# Replacing residues in an antibody against an OB domain protein

The target was an OB domain-containing protein from Eubacteriales, possibly just one domain of the full protein.

Target sequence: MGKKGTEGESSNDKSSPKTETVSNEQAVETEVPTEAQIEYTAYTTDEMIDDLEANAMNATDKYKGKYIQVTGKLSNIDAQGSYISLSKEANDFTLLSVQCFIKTDEQKEAIKTMNKGDTITLKGKCTDVGEILGYTLNIDSIG

The binder was an antibody Fv, with its heavy chain (HC) and light chain (LC) each numbered sequentially.

Starting sequences: VH: QVQLVQSGAEVKKPGASVKVSCKASGYTLTFYFIHWVRQAPGQGLEWMGYIFPAFGYTKYNEKFRGKATMTSDTSASTAYMELSSLRSDDTAVYYCARQEGPQSYFYYWGQGTTVTVSS VL: DIVMTQSPSTLSASVGDRVTITCKASQDLLDFLAWYQQKPGKAPKLLISDADTRQSGVPSRFSGSGSGTEFTLTISSLQPDDFATYFCQQHYREAKTFGQGTKLEIK

Structure prediction before any mutation:
């Protein structure tokens, strides 16, 4: 599942812009607006996959919907440019992976410089946890 | 354009079985979960389970274990759901639906297959 | 299983009204909740995913909100085409569950 904010922009009810005449009540105090800062918890694909193999319900509660930084071995680059897959370092017998969906042209460009077997670190939101194929994640940034 | 087309309505007697088909077009069935959802007359939607066609892996709602059997034929681009030992309370509309991406919700649905079990 | 409870079961309203349908979950879903519209004899139609993400082609009068265990679907100005039954569905766990439905009748 990619970043399904397809119309997220249009459904984004960012209320009034703060430009011209909001002089009225939108007249913001001198406070610098505090942007939400997302905190990413660091994990490896090895530990994520081990957790999933141990208990999928617990893995769901630990990872699904959470912002995480994932480090793992690049095992697949989708030929259509939709996602990459990160796998465990040593275990060739599992189908479980972290499937990371590409959202921007900048991300695509970064991925074009990679090779299978590289260790990749990226940040994103874990969007799903499945017993058969593993995790999915929407990439926020790479590096 | 993705489309799921189901087999036609069935009228069955108690004790019989029925196999509902769900033919996919506009995409490759193999790598997408197909879920089955039933709706009894005047009732809500009830999830029955799914199949992942590439490996034939299935997961069933416990309520339907032993009642429903989900299979697929990727060469025919078709998923199937079979109900055995039919009873009158199996009378319902049965839908197939494709899981959208990593989020387990359903944008594409079949048109539904009405199964009526009566003596 | 995660139990989904909708309210009200039936809602009568007039064209132009603002209507709100509530869905409560027995467990924290974060934002993993979808809303569907179903008309008689038709398959469900996905309106909203991830609590508030409107699907392509869905009119802007439909909006979703909520997180955790309480969610709402709002129709800001009811149109004749909105007569239907509405279902919520959790997509937090693999074993999916739906609310029992809310039938919206136009007066």
């Amino acid at each position: 599942m990619g970043k399904k904010g397809t119309e997220g922009e249009s459904s984004n009810d960012k209320s009034s812009p703060k430009t011209e005449t909001v002089s009225n009540e939108q007249a913001v105090e001198t406070e610098v607006p505090t942007e939400a800062q997302i905190e990413y918890t660091a994990y490896t694909t090895d530990e994520m996959i081990d957790d999933l193999e141990a208990n999928a319900m617990n893995a769901t509660d630990k990872y699904k919907g959470k912002y995480i930084q994932v480090t793992g071995k690049l095992s697949n680059i989708d030929a259509q440019g939709s996602y990459i897959s990160l796998s465990k370092e040593a275990n060739d017998f599992t189908l479980l992976s972290v499937q990371c969906f590409i959202k921007t042209d900048e991300q695509k460009e970064a991925i074009k410089t990679m090779n299978k077997g590289d260790t990749i670190t990226l940040k994103g939101k874990c969007t799903d946890v499945g017993e058969i194929l593993g995790y999915t994640l929407n990439i926020d940034s790479i590096g | 354009q993705v489309q799921l087309v189901q087999s036609g309505a069935e009228v069955k007697k108690p004790g019989a079985s029925v196999k509902v088909s769900c033919k996919a077009s506009g995409y490759t069935l193999t790598f997408y979960f197909i879920h089955w959802v039933r709706q009894a007359p005047g009732q809500g939607l009830e999830w029955m389970g799914y199949i992942f066609p590439a490996f034939g892996y299935t997961k069933y709602n416990e309520k339907f274990r032993g009642k429903a059997t989900m299979t697929s034929d990727t060469s025919a681009s078709t998923a199937y759901m079979e109900l055995s030992s039919l009873r009158s309370d199996d009378t319902a509309v049965y839908y197939c639906a494709r899981q959208e991406g990593p989020q387990s919700y359903f944008y594409y649905w079949g048109q539904g297959t009405t199964v009526t079990v009566s003596s | 299983d995660i139990v989904m409870t909708q309210s009200p079961s039936t809602l009568s309203a007039s064209v132009g009204d603002r209507v709100t349908i509530t869905c409560k979950a027995s467990q924290d879903l974060l934002d993993f909740l979808a809303w569907y519209q179903q008309k008689p004899g038709k398959a469900p139609k996905l309106l909203i995913s991830d609590a508030d993400t409107r699907q392509s082609g869905v009119p802007s009068r439909f909006s979703g909100s909520g997180s955790g265990t309480e969610f709402t679907l709002t129709i800001s100005s009811l149109q004749p085409d909105d007569f239907a039954t509405y279902f919520c569905q959790q997509h937090y766990r693999e074993a999916k569950t739906f609310g029992q439905g809310t039938k919206l009748e136009i007066k």

The site on the target combined a helix bearing Met57, Thr60 and Asp61, the nearby Lys64, strands carrying Phe101, Thr127 and Asp128, and loops presenting Glu131 and the hydrophobic Leu95, Ile132 and Leu133.

Nothing here was measured: both structures and binding outcomes were computed. Each mutant was compared with the template, the best design up to that point.

## LC Arg54Leu and Arg93Tyr

This pair was predicted to be very harmful. LC Arg93 had formed a salt bridge with target Asp61 and a hydrogen bond to the Met57 backbone, while LC Arg54 had no lasting contact. The mutant could not be placed reliably on the target, leaving the cause open.

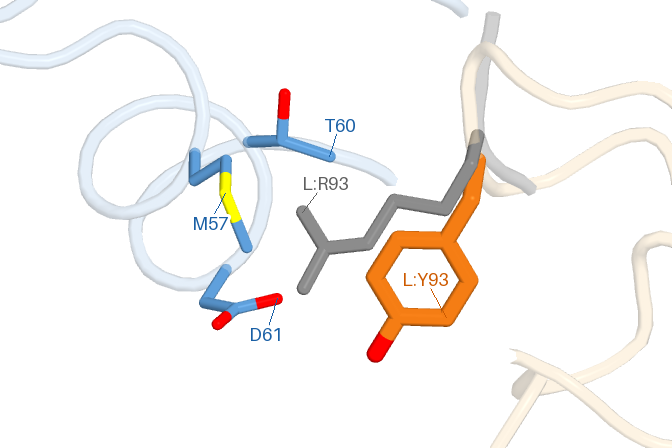
LC Arg93Tyr overlaid on the template's pose, with the old side chain gray, the new one orange, and target Met57, Thr60 and Asp61 blue. Dashes in these pictures mark polar contacts in a single prediction; the discussion ignores those that don't recur across predictions.

## HC Tyr57Phe and LC Glu94Tyr

With these replacements, the modelled interaction got weaker. HC Phe57 still lay against target Ile132, but LC Tyr94 lost glutamate's hydrogen bond to the target Glu131 backbone, and the antibody shifted. That loss may have outweighed any relief from separating like charges.

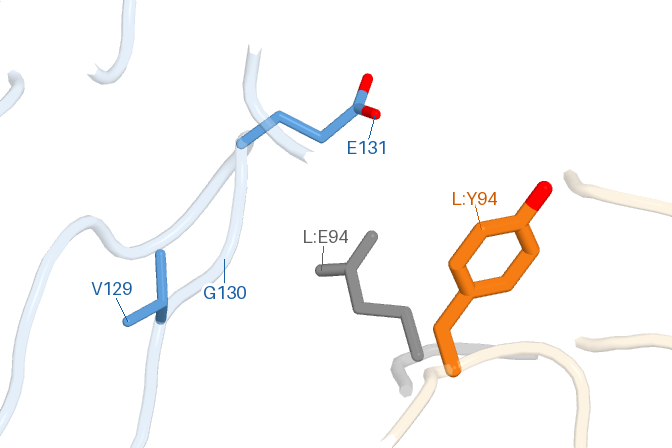
LC Glu94Tyr with target Val129, Gly130 and Glu131.

## HC Phe55Pro, LC Phe32Ile and Arg54Lys

This mutant was expected to be a much weaker binder. HC Phe55 had rested on target Leu95, and LC Phe32 on target Lys64, Gly65 and Thr127. Removing broad aromatic rings plausibly cost packing, though no dependable structure emerged to show it.

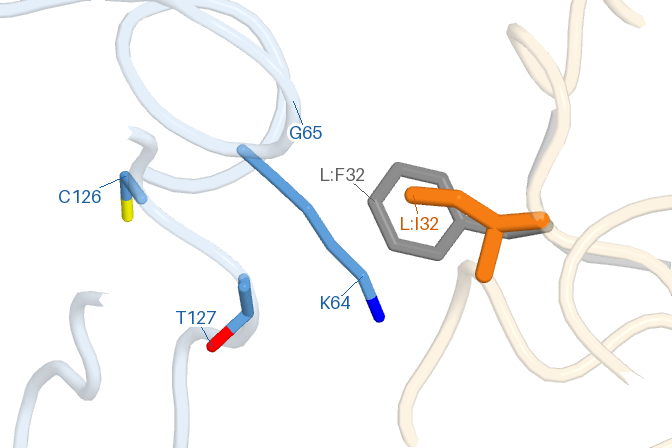
LC Phe32Ile overlaid on the template's pose, with target Lys64, Gly65 and Thr127.

## HC Ser104Gly, LC Leu30Trp and Tyr92Phe

Predicted binding fell sharply, and the mutant's placement was uncertain. The replacements removed the hydroxyls of HC Ser104 and LC Tyr92, residues that had hydrogen-bonded to target Asp128 and Asp61, respectively. Tryptophan may also have been too bulky where LC Leu30 met target Gly65.

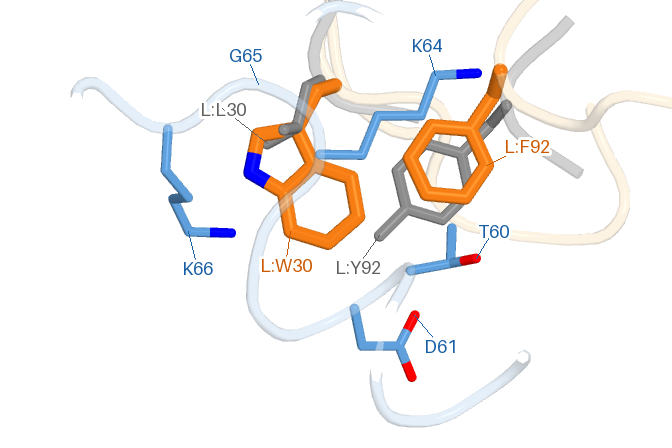
LC Tyr92Phe and Leu30Trp with target Thr60, Asp61, Lys64 and Gly65.

## HC Pro102Ile and Gln103Lys

Changing these neighbors made the modelled interaction far weaker. HC Pro102 had sat against target Phe101 and Thr136, while HC Gln103 grazed target Thr127 and Asp128. No trustworthy complex resulted, but losing proline's rigidity may have unsettled the loop.

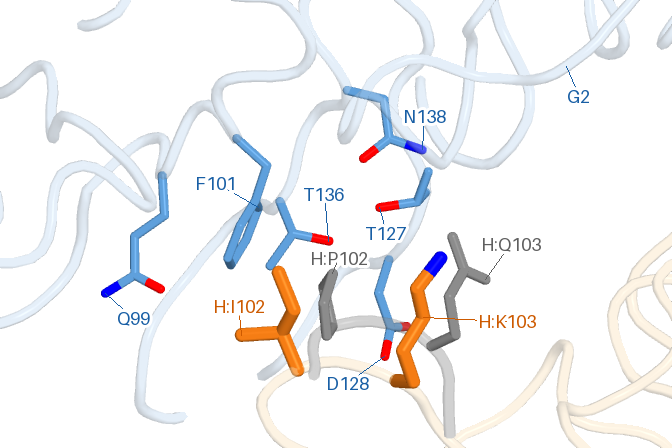
HC Pro102Ile and Gln103Lys with target Phe101, Thr127, Asp128 and Thr136.

## HC Gly101Pro and Gln103Ala, LC Arg93Tyr

This mutant was expected to be a stronger binder and became the template. LC Tyr93 traded arginine's salt bridge for a hydrogen bond to target Asp61 and packing against Thr60. HC Pro101 and Ala103 only brushed the target, but the antibody moved, and the HC Pro102 backbone gained a hydrogen bond to target Thr127.

LC Lys96 also escaped the like charge of target Lys64, although some packing on target Gly65 and Thr136 was lost. Proline may have stiffened the HC loop usefully. No replacement could take sole credit, and LC Arg93Tyr had fared badly in different company.

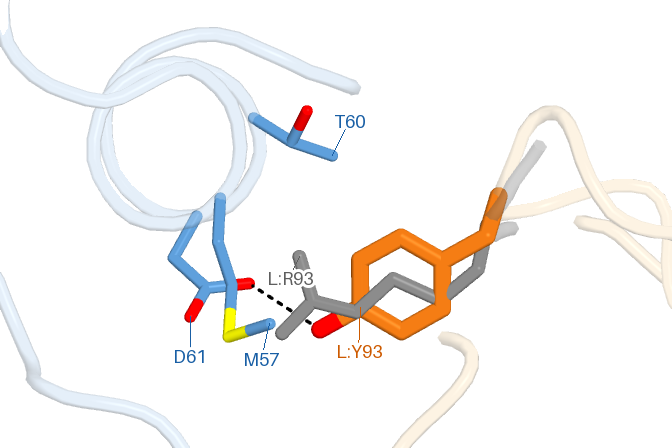
LC Arg93Tyr with target Met57, Thr60 and Asp61.

## HC Ser104Thr, LC Leu29Ile and Arg54Leu

Against the new template, this set was predicted to be strongly harmful. HC Thr104 pressed against target Asp128, which serine had only skimmed, and the antibody shifted. Neither LC position held a steady contact before or after, so the contacts explained little of the drop.

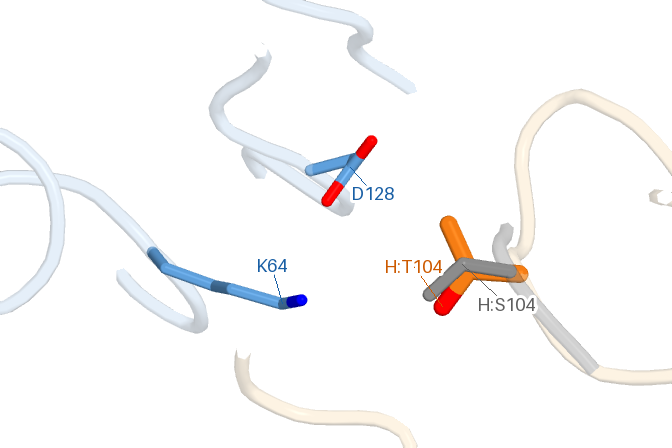
HC Ser104Thr with target Lys64 and Asp128.

## HC Ser104Thr and LC Arg54Leu

The modelled interaction again got much weaker, so the drop did not require LC Leu29Ile. HC Thr104 met target Asp128 in a shifted complex that lost contacts from HC Phe33 to target Leu133, LC Tyr93 to target Asp61, and LC Glu94 to target Gly130. Threonine's extra methyl may have displaced the antibody, but an indirect effect of LC Arg54Leu remained possible.

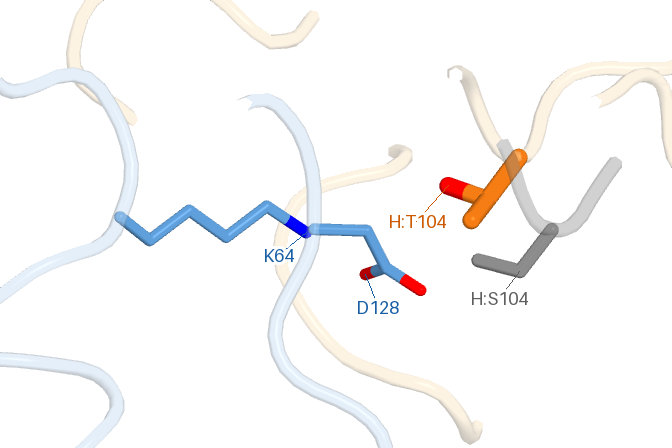
HC Ser104Thr beside target Lys64 and Asp128.

## HC Phe33Trp and Ser104His, LC Phe32His

A far weaker binder was predicted here, with no reliable binding geometry. HC Phe33 had contacted target Ile132 and Leu133, and LC Phe32 had covered target Lys64, Gly65 and Thr127. Crowding from the larger HC residues or poorer packing by the polar LC histidine could have contributed.

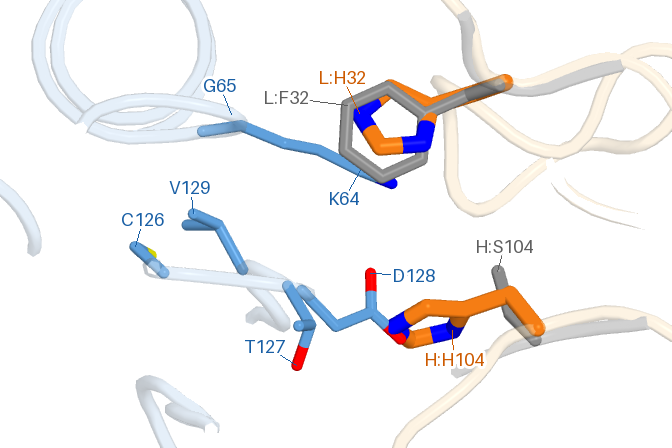
LC Phe32His and HC Ser104His overlaid on the template's pose, with target Lys64, Gly65, Thr127 and Asp128.

## HC Phe55Trp and Pro102Ser, LC Tyr92Leu

These replacements were predicted to do severe harm. Leucine could not reproduce LC Tyr92's hydrogen bond to target Asp61, serine lacked the ring that HC Pro102 set against target Phe101, and tryptophan added bulk near target Leu95. The modelled complex was too uncertain to tell which mattered.

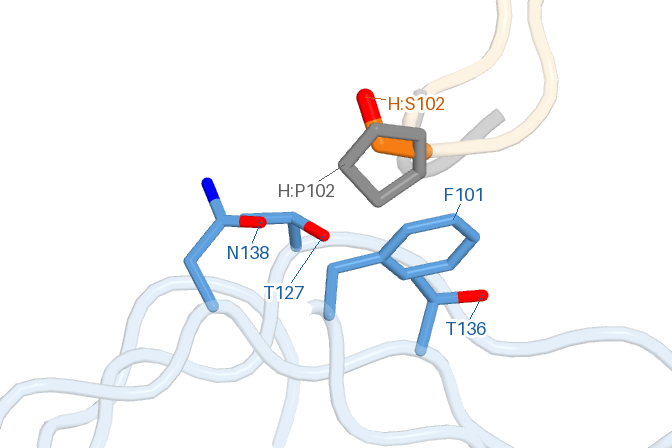
HC Pro102Ser with target Phe101, Thr127 and Thr136.

## HC Ser104Tyr, LC Asp31Trp and Asp50Tyr

Adding these aromatic residues greatly weakened predicted binding and left the antibody's position unresolved. LC Asp31 had formed a salt bridge with target Lys125, which tryptophan could not keep. Tyrosine may also have crowded HC position 104 near target Lys64 and Asp128. LC Asp50 had made no stable contact.

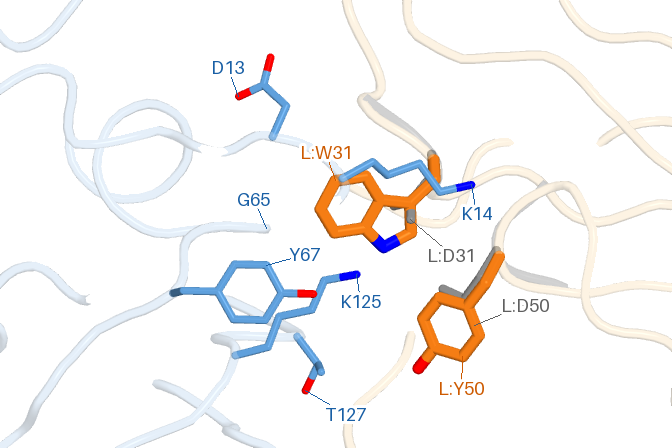
LC Asp31Trp and Asp50Tyr overlaid on the template's pose, with target Tyr67, Lys125 and Thr127.

## HC Lys59Ala and LC Glu94His

This mutant was expected to bind far more weakly. Both original residues had held target Glu131, HC Lys59 by a salt bridge and LC Glu94 by packing and a hydrogen bond to its backbone. Alanine made no lasting contact, while histidine bonded to the target Val129 backbone instead. The antibody shifted and lost hydrogen bonds to target Lys64 and Asp61, suggesting that the grip on Glu131 had helped align the interface.

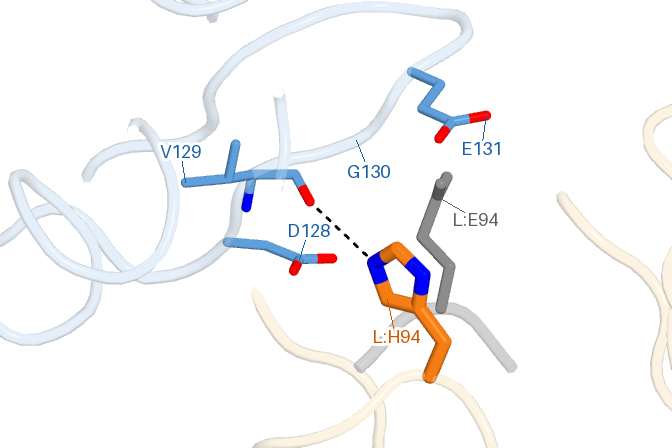
LC Glu94His with target Val129, Gly130 and Glu131.

## HC Tyr57Ala and LC His91Asp

With this pair, the modelled interaction got stronger, and both replacements entered the template. HC Ala57 gave up tyrosine's contact with target Leu95 but still touched Ile132, which HC Phe55 now reached too. HC Gln99 gained a hydrogen bond to target Asp128, and LC Tyr93 settled against target Met57.

LC Asp91 kept the backbone hydrogen bond to target Lys64. Its negative charge may have suited that lysine, or alanine may have let its neighbors fit more closely, but the effects could not be separated.

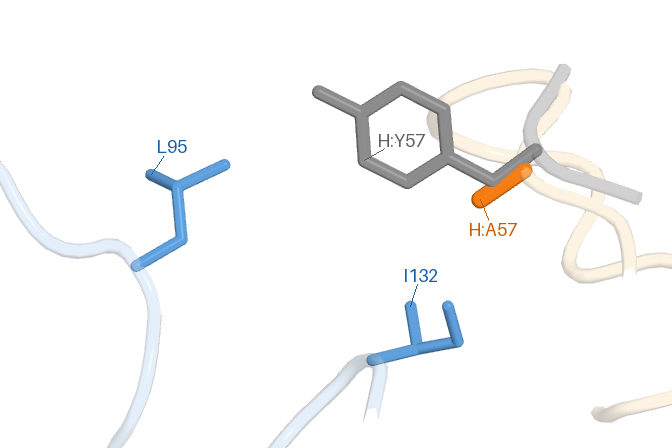
HC Tyr57Ala with target Leu95 and Ile132.

## HC Gln99His, LC Tyr93Arg and Glu94Asp

This combination was predicted to be harmless but no real help, so the template stayed. HC His99 lost the hydrogen bond to target Asp128, and LC Asp94 let go of target Gly130 and Glu131. In the shifted complex, LC Arg93 restored the salt bridge to target Asp61, perhaps offsetting those losses.

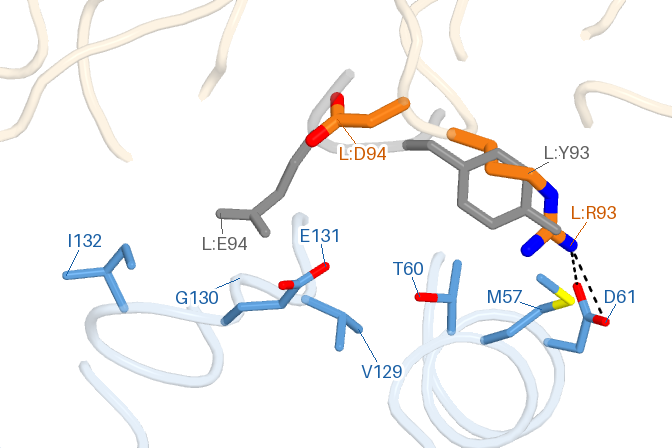
LC Tyr93Arg and Glu94Asp with target Met57, Asp61, Gly130 and Glu131.

## The best design and what the target favored

The best design carried HC Tyr57Ala, Gly101Pro and Gln103Ala with LC His91Asp and Arg93Tyr. It was expected to be a much stronger binder than the starting antibody, and its interface was modelled with confidence.

Final sequences: VH: QVQLVQSGAEVKKPGASVKVSCKASGYTLTFYFIHWVRQAPGQGLEWMGYIFPAFGATKYNEKFRGKATMTSDTSASTAYMELSSLRSDDTAVYYCARQEPPASYFYYWGQGTTVTVSS VL: DIVMTQSPSTLSASVGDRVTITCKASQDLLDFLAWYQQKPGKAPKLLISDADTRQSGVPSRFSGSGSGTEFTLTISSLQPDDFATYFCQQDYYEAKTFGQGTKLEIK

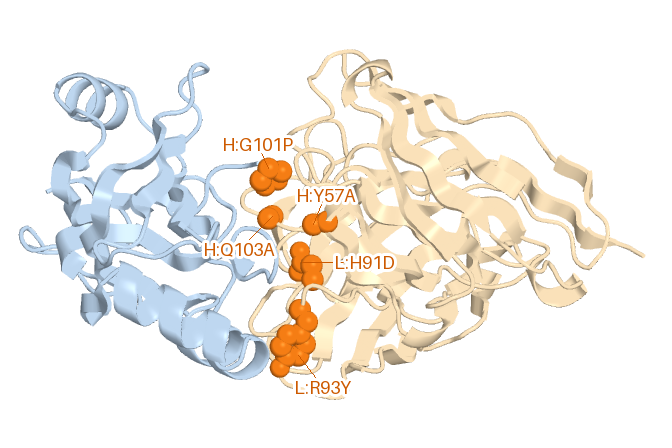
The final complex, with the target pale blue, the binder pale orange and the replaced side chains as orange spheres.

The predictions favored aromatic HC residues at 33, 50, 52 and 55 around the target's hydrophobic Leu95, Ile132 and Leu133, with alanine sufficient at HC 57. Against the target's strands, they favored proline at HC 101 and 102, followed by small alanine and serine.

Near the target's helix and Lys64, the preferred set was LC Phe32, Asp91 and Tyr92, with tyrosine or arginine at LC 93 to bond with target Asp61. Target Glu131 was best served by positive HC Lys59 alongside an acidic LC 94, despite the like charge.

The predictions argued against replacing HC Pro102, HC Ser104, LC Phe32 or LC Tyr92, introducing tryptophan at the interface, or altering LC Arg54, even though it made no steady contact. Those changes always came with others, so they marked risks rather than proven individual causes.